Mutations of a minibinder against a DUF2487 family protein

The surface that the binder covered on its target, a DUF2487 family protein, included one face of the C-terminal helix and a neighbouring patch where another helix ran into a loop. It combined hydrophobic side chains with glutamines and basic residues. All structures and effects described here came from comparing predicted complexes, and none was measured.

Target sequence: MLFNHNDLMLLNDQIEYIDTAIIPAIPANYSARLLDIADQYEMIQYVTLGAEQQFKGRLLVLPPVQILSDYDPTGLIDTQLKEYGFKNIVVVCPQTLPIDADNVHKVDIIPLASMDNEMKQEFIQDNVKSLMKFIVTLWNK

Starting binder, 72 residues: SRINKLRQKLLDSDEFSFEMMRLLNKVYRVAERNPEVGRSVDLQIELMRILGKEMGVSKKDVESLVDMLRKL

Predicted starting complex, target first:
């Protein structure tokens, strides 16, 4: 399930099946290295949307959350999602971003511009598989 | 749950593919919403073969999933 009007119209009837929410989190410092922020944003989106496509009917992927310097809203968002009825909340973020949450999956960020399309696709797929393993381990607890 | 164990087994397999995982998840959605399918391993296997053919998953990969399910 993606975060749009048509998908979310179905959520209340499907909340017992769509029990896991993904919070994509990215660092946001727009005064420096916009290309690095863009690469992290794209990688996190490829990985979270790739996992949603595989587990369609059980995951909700939220809009990307911007983590500013010392402000991390993920704890509040986690609480709000649990109150809504989600059983599992997973934060997905770059390895370098310090997030204090119960379920955090770190994604390795490598400069995508240094890769050809085949290497880039393989790297994305490896990270999608890694996130899928994390989620299935969580579901097996 | 049994299906989550199968997901983990597939993810850890050297034979893993995203096509196999999509097939497994599609069969599982049918089994969750239809209790008669959820209770019958034989119906799940039949669905894997039918849906695998429709989705273009190789017969080798379908039968690998079938073998994994039978060993649970």
């Amino acid at each position: 399930m993606l975060f749009n009007h048509n998908d979310l119209m179905l959520l209340n009837d499907q909340i017992e099946y769509i029990d896991t929410a993904i919070i994509p989190a990215i660092p946001a410092n727009y005064s420096a290295r916009l290309l690095d922020i863009a690469d992290q944003y794209e990688m996190i989106q490829y990985v979270t949307l790739g996992a949603e496509q595989q587990f369609k009917g059980r995951l909700l992927v939220l809009p990307p959350v911007q983590i500013l310097s010392d402000y991390d809203p993920t704890g509040l968002i986690d609480t709000q999602l649990k109150e809504y009825g989600f059983k599992n909340i997973v934060v997905v973020c770059p390895q370098t971003l310090p997030i204090d949450a119960d379920n955090v999956h770190k994604v390795d960020i490598i400069p995508l511009a240094s890769m050809d399309n085949e290497m880039k696709q393989e790297f994305i797929q490896d990270n999608v598989k890694s996130l899928m393993k994390f989620i299935v381990t969580l579901w097996n607890k | 749950s049994r299906i989550n164990k199968l997901r983990q087994k597939l993810l850890d397999s050297d034979e893993f593919s995203f096509e196999m995982m999509r097939l497994l998840n599609k069969v599982y959605r049918v089994a969750e919403r239809n209790p008669e399918v959820g209770r019958s391993v034989d119906l799940q296997i039949e669905l894997m073969r039918i849906l695998g053919k429709e989705m273009g998953v190789s017969k080798k990969d379908v039968e690998s999933l079938v073998d994994m399910l039978r060993k649970l």

Each mutant was built on the running best and compared with it, beginning with the starting design.

R22Y replaced an arginine in the binder's second helix that lay against target Gln54. Predicted binding strength seemed level with the running best, and the mutation was not kept. The tyrosine still rested on Gln54 and added a backbone hydrogen bond to it, while binder Asp12 lost its salt bridge to target Lys133. The gain and loss may have cancelled.

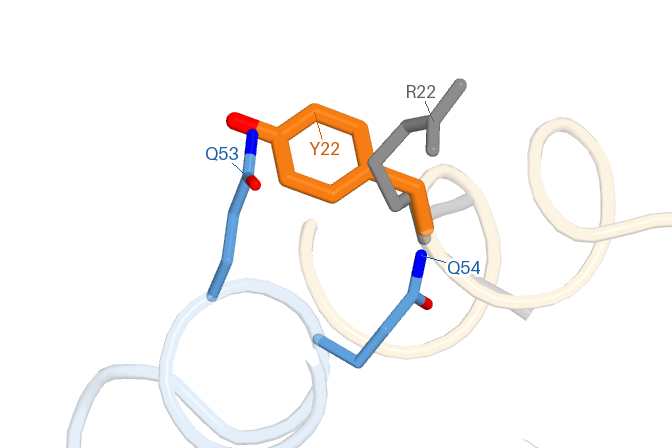
R22Y beside target Gln53 and Gln54, with the old side chain gray, the new one orange and target residues blue. Dashes in these pictures mark polar contacts in a single prediction; the description keeps to bonds found in a majority of the models.

F16D changed a phenylalanine in the loop between the binder's first and second helices, where it touched target Lys129. As a result, predicted affinity decreased sharply. The mutant could not be placed reliably on the target. The ring probably lay along the hydrocarbon part of the lysine, a fit that an opposite charge could not replace.

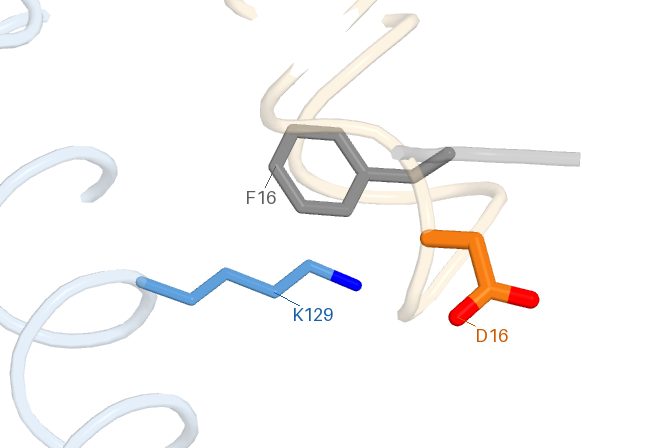
F16D overlaid on the earlier design's pose, with target Lys129.

D12P altered the first-helix aspartate that formed a salt bridge with target Lys133. This variant was predicted to bind far less tightly than the running best, and its position on the target was uncertain. Since R22Y had lost the same bridge without net cost, proline's tendency to distort a helix was the likelier cause.

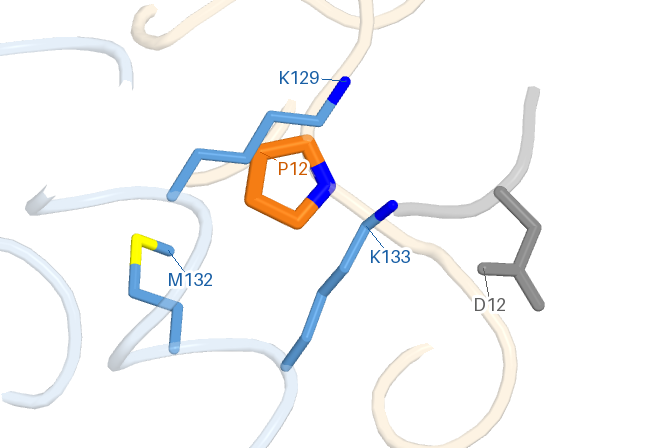
D12P overlaid on the earlier design's pose, with target Lys129, Met132 and Lys133.

L11V shortened a first-helix leucine nestled among target Lys129, Met132, Lys133 and Val136. The mutant was a weaker predicted binder than the running best. No dependable arrangement of the complex emerged. Valine is also hydrophobic, but it probably reached less of this patch, and its branching near the backbone suits helices less well.

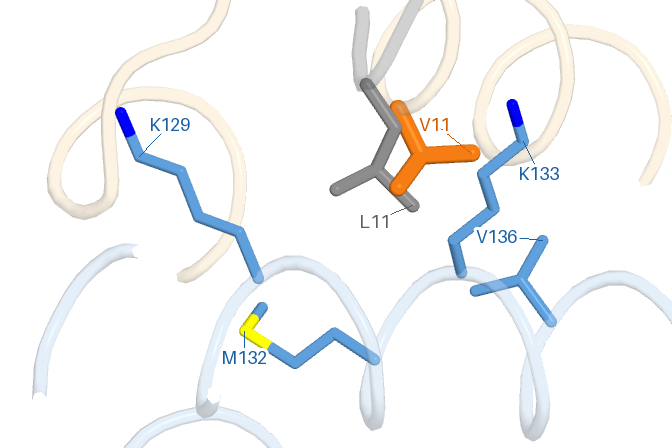
L11V among target Lys129, Met132, Lys133 and Val136.

M21I modified the binder's second helix at a methionine that contacted target Met132. Computed affinity fell steeply, and the binding geometry was left unresolved. A flexible, unbranched methionine may have fitted a space that the stiffer isoleucine could not, despite their similar size.

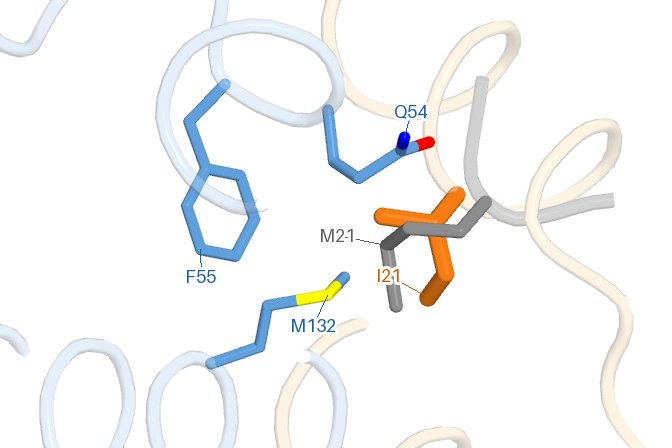
M21I with target Gln54, Phe55 and Met132.

L11E put a carboxylate in place of the binder leucine that sat against target Lys129, Met132, Lys133 and Val136. Predicted binding strength seemed far lower than for the running best, with no trustworthy placement. Although lysines flanked the site, burying a charge against methionine and valine would be costly, which may explain why glutamate fared worse than valine had.

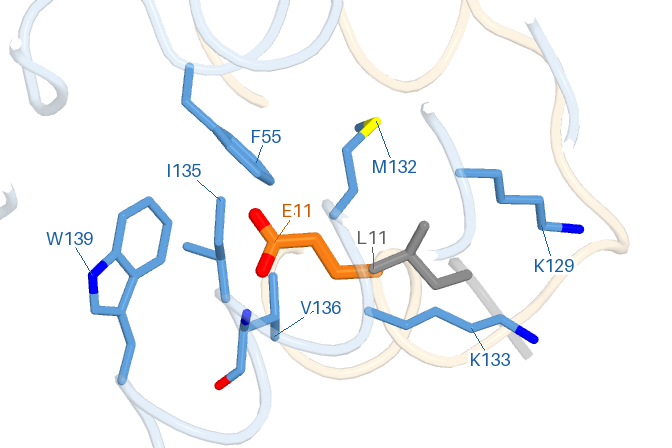
L11E overlaid on the earlier design's pose, with target residues including Lys129, Met132, Lys133 and Val136.

N25L exchanged a second-helix asparagine that hydrogen-bonded to the backbone of target Gln54 and leaned on target Phe55. Modelled affinity decreased greatly as a result. The mutant's contacts could not be established, but a leucine side chain cannot form hydrogen bonds and may have left the target backbone without a partner.

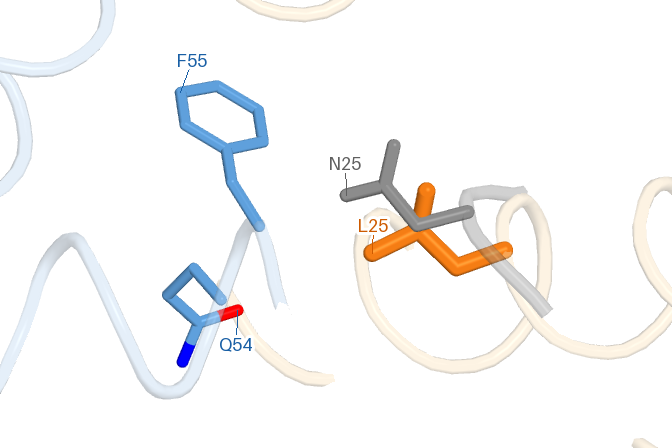
N25L beside target Gln54 and Phe55.

F16W enlarged the ring in the binder's loop that rested on target Lys129. The variant was expected to bind much less tightly than the running best, and it adopted no convincing bound orientation. Taken with F16D, this suggested that the site depended on phenylalanine's size and shape, possibly to organise the loop itself.

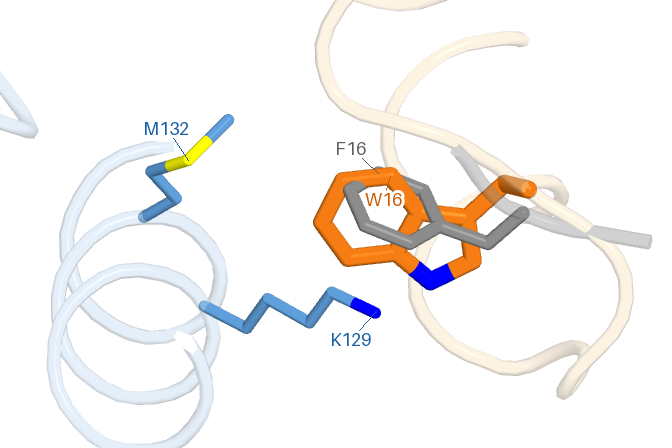
F16W near target Lys129 and Met132.

Q8H replaced a first-helix glutamine lying against target Val136. The resulting binder was computed to be weaker than the running best. Its placement was too uncertain for contacts to explain the loss, although a rigid ring may have followed this surface less readily than glutamine did.

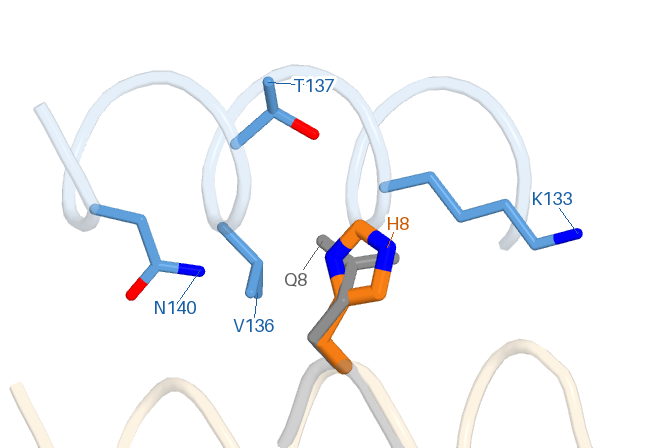
Q8H with target Lys133, Val136, Thr137 and Asn140.

F16E substituted glutamate for the binder's loop phenylalanine next to target Lys129. Predicted affinity fell a long way, and no well-defined complex was obtained. Glutamate reaches further than aspartate yet also did poorly, supporting the inference that nonpolar fit mattered more here than charge pairing.

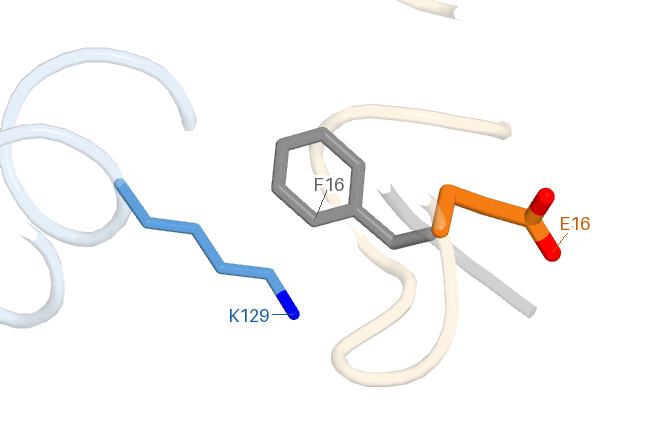
F16E overlaid on the earlier design's pose, with target Lys129.

F18Y added a hydroxyl to the second-helix phenylalanine seated among target Gln54, Gln125, Val128 and Met132. Modelled binding strength seemed lower than for the running best. Tyrosine retained those contacts and hydrogen-bonded to the backbone of target Gln125 and Lys129, but binder Leu11 lost its contact with that lysine. The new bonds may not have repaid the cost of stripping water from the hydroxyl and disturbing nearby packing.

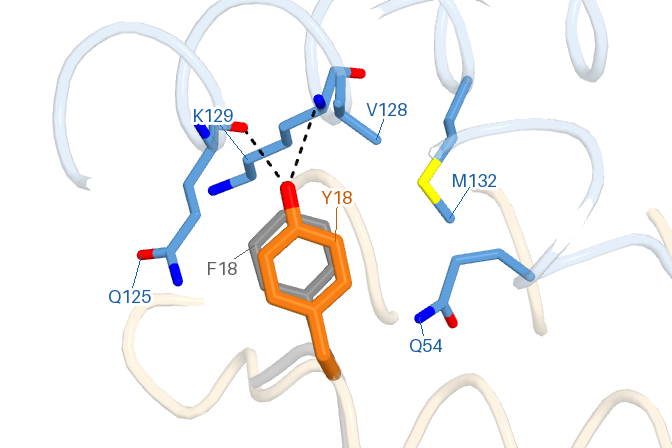
F18Y among target Gln54, Gln125, Val128, Lys129 and Met132.

N4T changed an asparagine early in the binder's first helix that touched target Asn140. With this mutation, predicted affinity decreased. Threonine still touched Asn140, and binder Glu32 gained a salt bridge to target Arg58, so the contacts did not account for the decline.

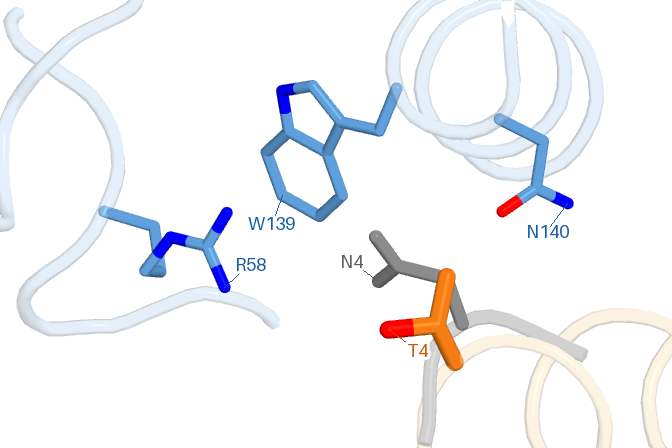
N4T with target Arg58, Trp139 and Asn140.

F18H placed histidine where the binder's phenylalanine met target Gln54, Gln125, Val128 and Met132. This variant was predicted to bind far less tightly than the running best, which was still the starting design. It could not be positioned with confidence. As with tyrosine, a more polar ring probably suited the pocket poorly, and histidine would also fill less of it.

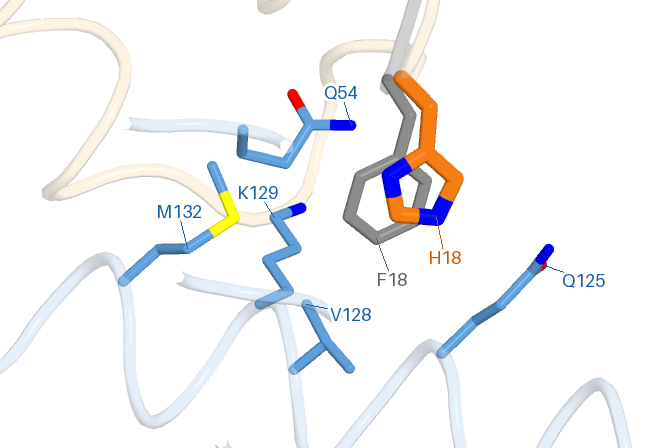
F18H overlaid on the earlier design's pose, with target Gln54, Gln125, Val128, Lys129 and Met132.

E32R reversed the charge of a second-helix glutamate that only grazed target Tyr17. The mutant was a much stronger predicted binder and became the running best. Arginine lay against Tyr17, hydrogen-bonded to the backbone of target Glu16 and Tyr17, and formed a salt bridge with target Asp19. This extension of the interface apparently outweighed the nearby positive charge of target Arg58. Elsewhere, binder Asn4 gained a hydrogen bond to Arg58, binder Arg7 met target Phe55, and binder Asn25 took over from binder Arg29 in bonding to the backbone of target Lys56.

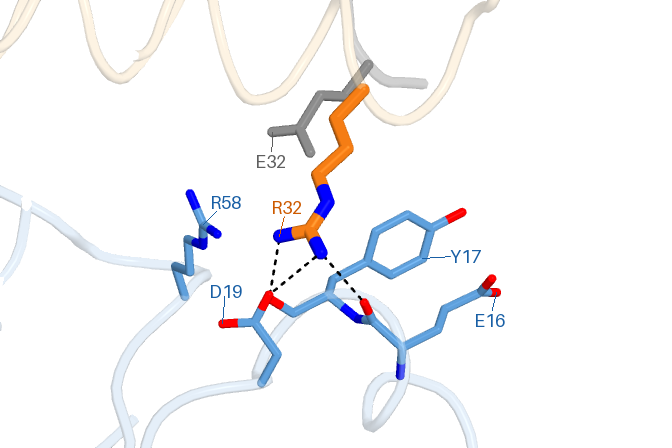
E32R with target Glu16, Tyr17, Asp19 and Arg58.

R29L, made on the E32R background, modified a second-helix arginine that now only brushed target Lys56 and Gly57. Computed affinity rose, and the mutation was carried forward. Leucine settled against Gly57, although hydrogen bonds were lost from binder Asn25 to the target Gln54 backbone and from binder Tyr28 to target Arg58. Covering the glycine and removing a positive charge beside a basic loop may both have helped.

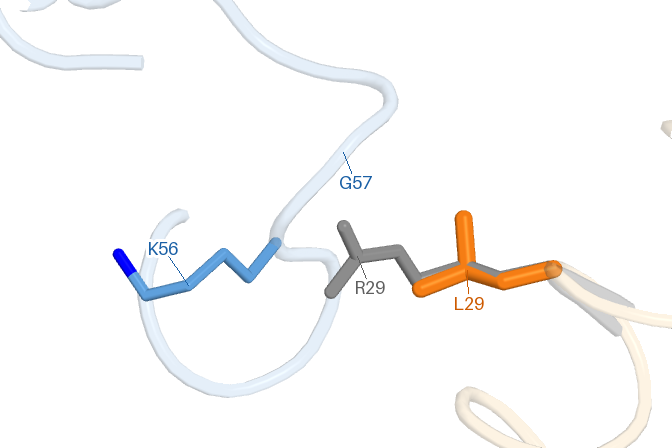
R29L beside target Lys56 and Gly57.

K5M replaced a first-helix lysine in marginal contact with target Asn140. Predicted binding strength seemed unchanged from the running best, so the lysine stayed. Methionine made the same glancing contact, suggesting that this position contributed little to the interface.

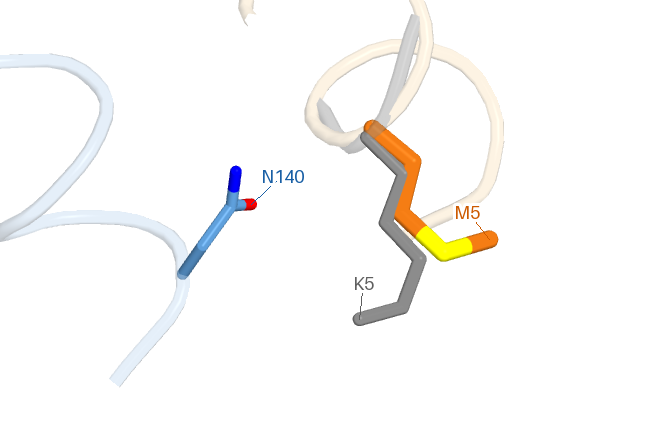
K5M near target Asn140.

F18I put an aliphatic side chain in place of the binder ring that contacted target Gln54, Gln125, Val128 and Met132. Modelled affinity decreased in consequence. Isoleucine reached only Gln54. Binder Phe16 gained contact with target Met132, but binder Met21 lost it, and binder Leu11 parted from target Lys129. Hydrophobicity alone seemed insufficient without the phenyl ring's reach.

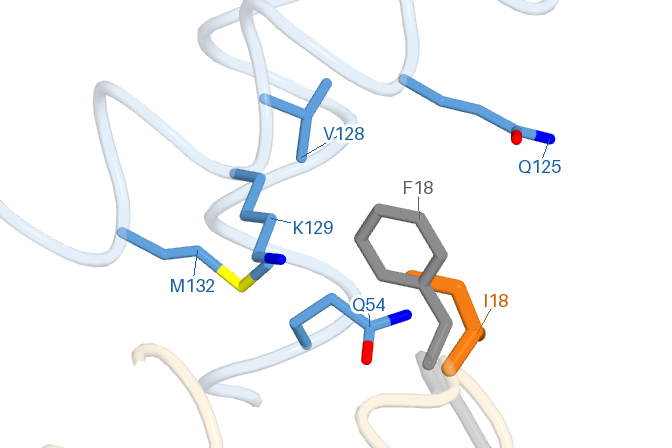
F18I with target Gln54, Gln125, Val128, Lys129 and Met132.

R7M exchanged a first-helix arginine that lay across target Phe55, Val136 and Trp139, with its charge close to target Arg58. The variant was predicted to bind more tightly than the running best, E32R+R29L, and replaced it. Methionine kept the contacts with Phe55 and Val136, though not Trp139, while binder Arg22 and Tyr28 formed hydrogen bonds to target Gln54 and Arg58, respectively. The likely benefit was nonpolar packing without charge repulsion.

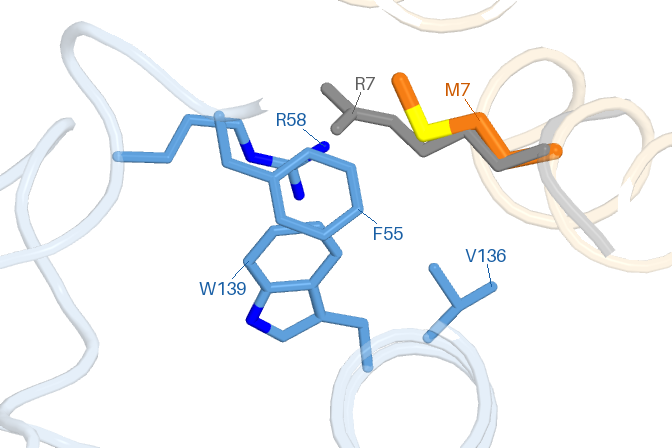
R7M with target Phe55, Arg58, Val136 and Trp139.

S17D altered a serine in the binder's loop that had no consistent contact with the target. The mutant was predicted to be comparable to the running best and was not retained. Aspartate likewise found no lasting partner, which probably explained the neutral result, although the hydrogen bond from binder Arg22 to target Gln54 disappeared.

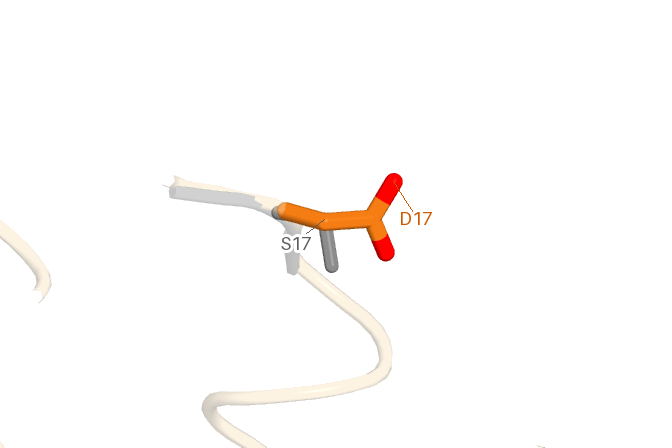
S17D, with no target residue close enough to be drawn.

The best design overall was E32R+R29L+R7M. It was predicted to bind far more strongly than the starting design, and its interface was modelled with confidence.

Final binder sequence: SRINKLMQKLLDSDEFSFEMMRLLNKVYLVARRNPEVGRSVDLQIELMRILGKEMGVSKKDVESLVDMLRKL

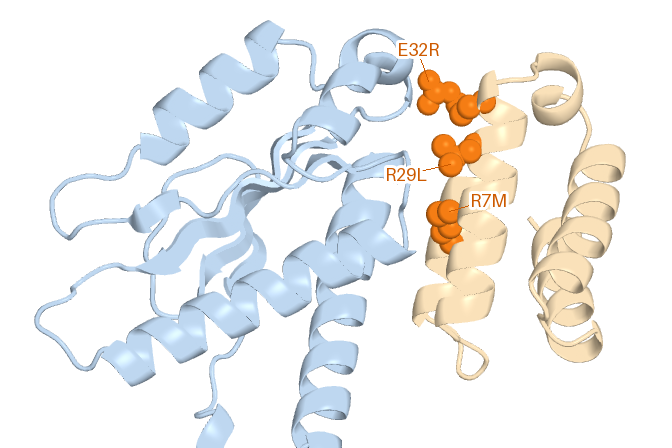
The whole final complex, with the target pale blue, the binder pale orange and the side chains changed by R7M, R29L and E32R as orange spheres.

The predictions favored a closely fitted hydrophobic core against the target's C-terminal helix and nearby Phe55. On the binder, this meant leucine at position 11, phenylalanines at 16 and 18, and a flexible methionine at 21, with an uncharged methionine at 7 covering target Phe55 and Val136. Around this core, the binder's amide side chains were preferred to the replacements tried. In the final design, Asn4 hydrogen-bonded to target Arg58 and Asn140, Gln8 to target Thr137, and Asn25 to the backbone of target Lys56. Further along the binder's second helix, the predictions favored leucine at 29 against target Gly57 and arginine at 32. That arginine retained its contact with target Tyr17 and its bond to the target Glu16 backbone in the final complex, though not its salt bridge.

Binder positions 5, 17 and 22 tolerated the mutations tried. The predictions disfavored charged or more polar groups in the core, hydrophobic replacements of a different shape at 11, 16, 18 or 21, proline at 12, and leucine at 25. Positive charge was best judged site by site: arginine was favored where it could reach target Glu16 and Tyr17, whereas nonpolar side chains did better at binder positions 7 and 29, beside the target's basic loop from Lys56 to Arg58.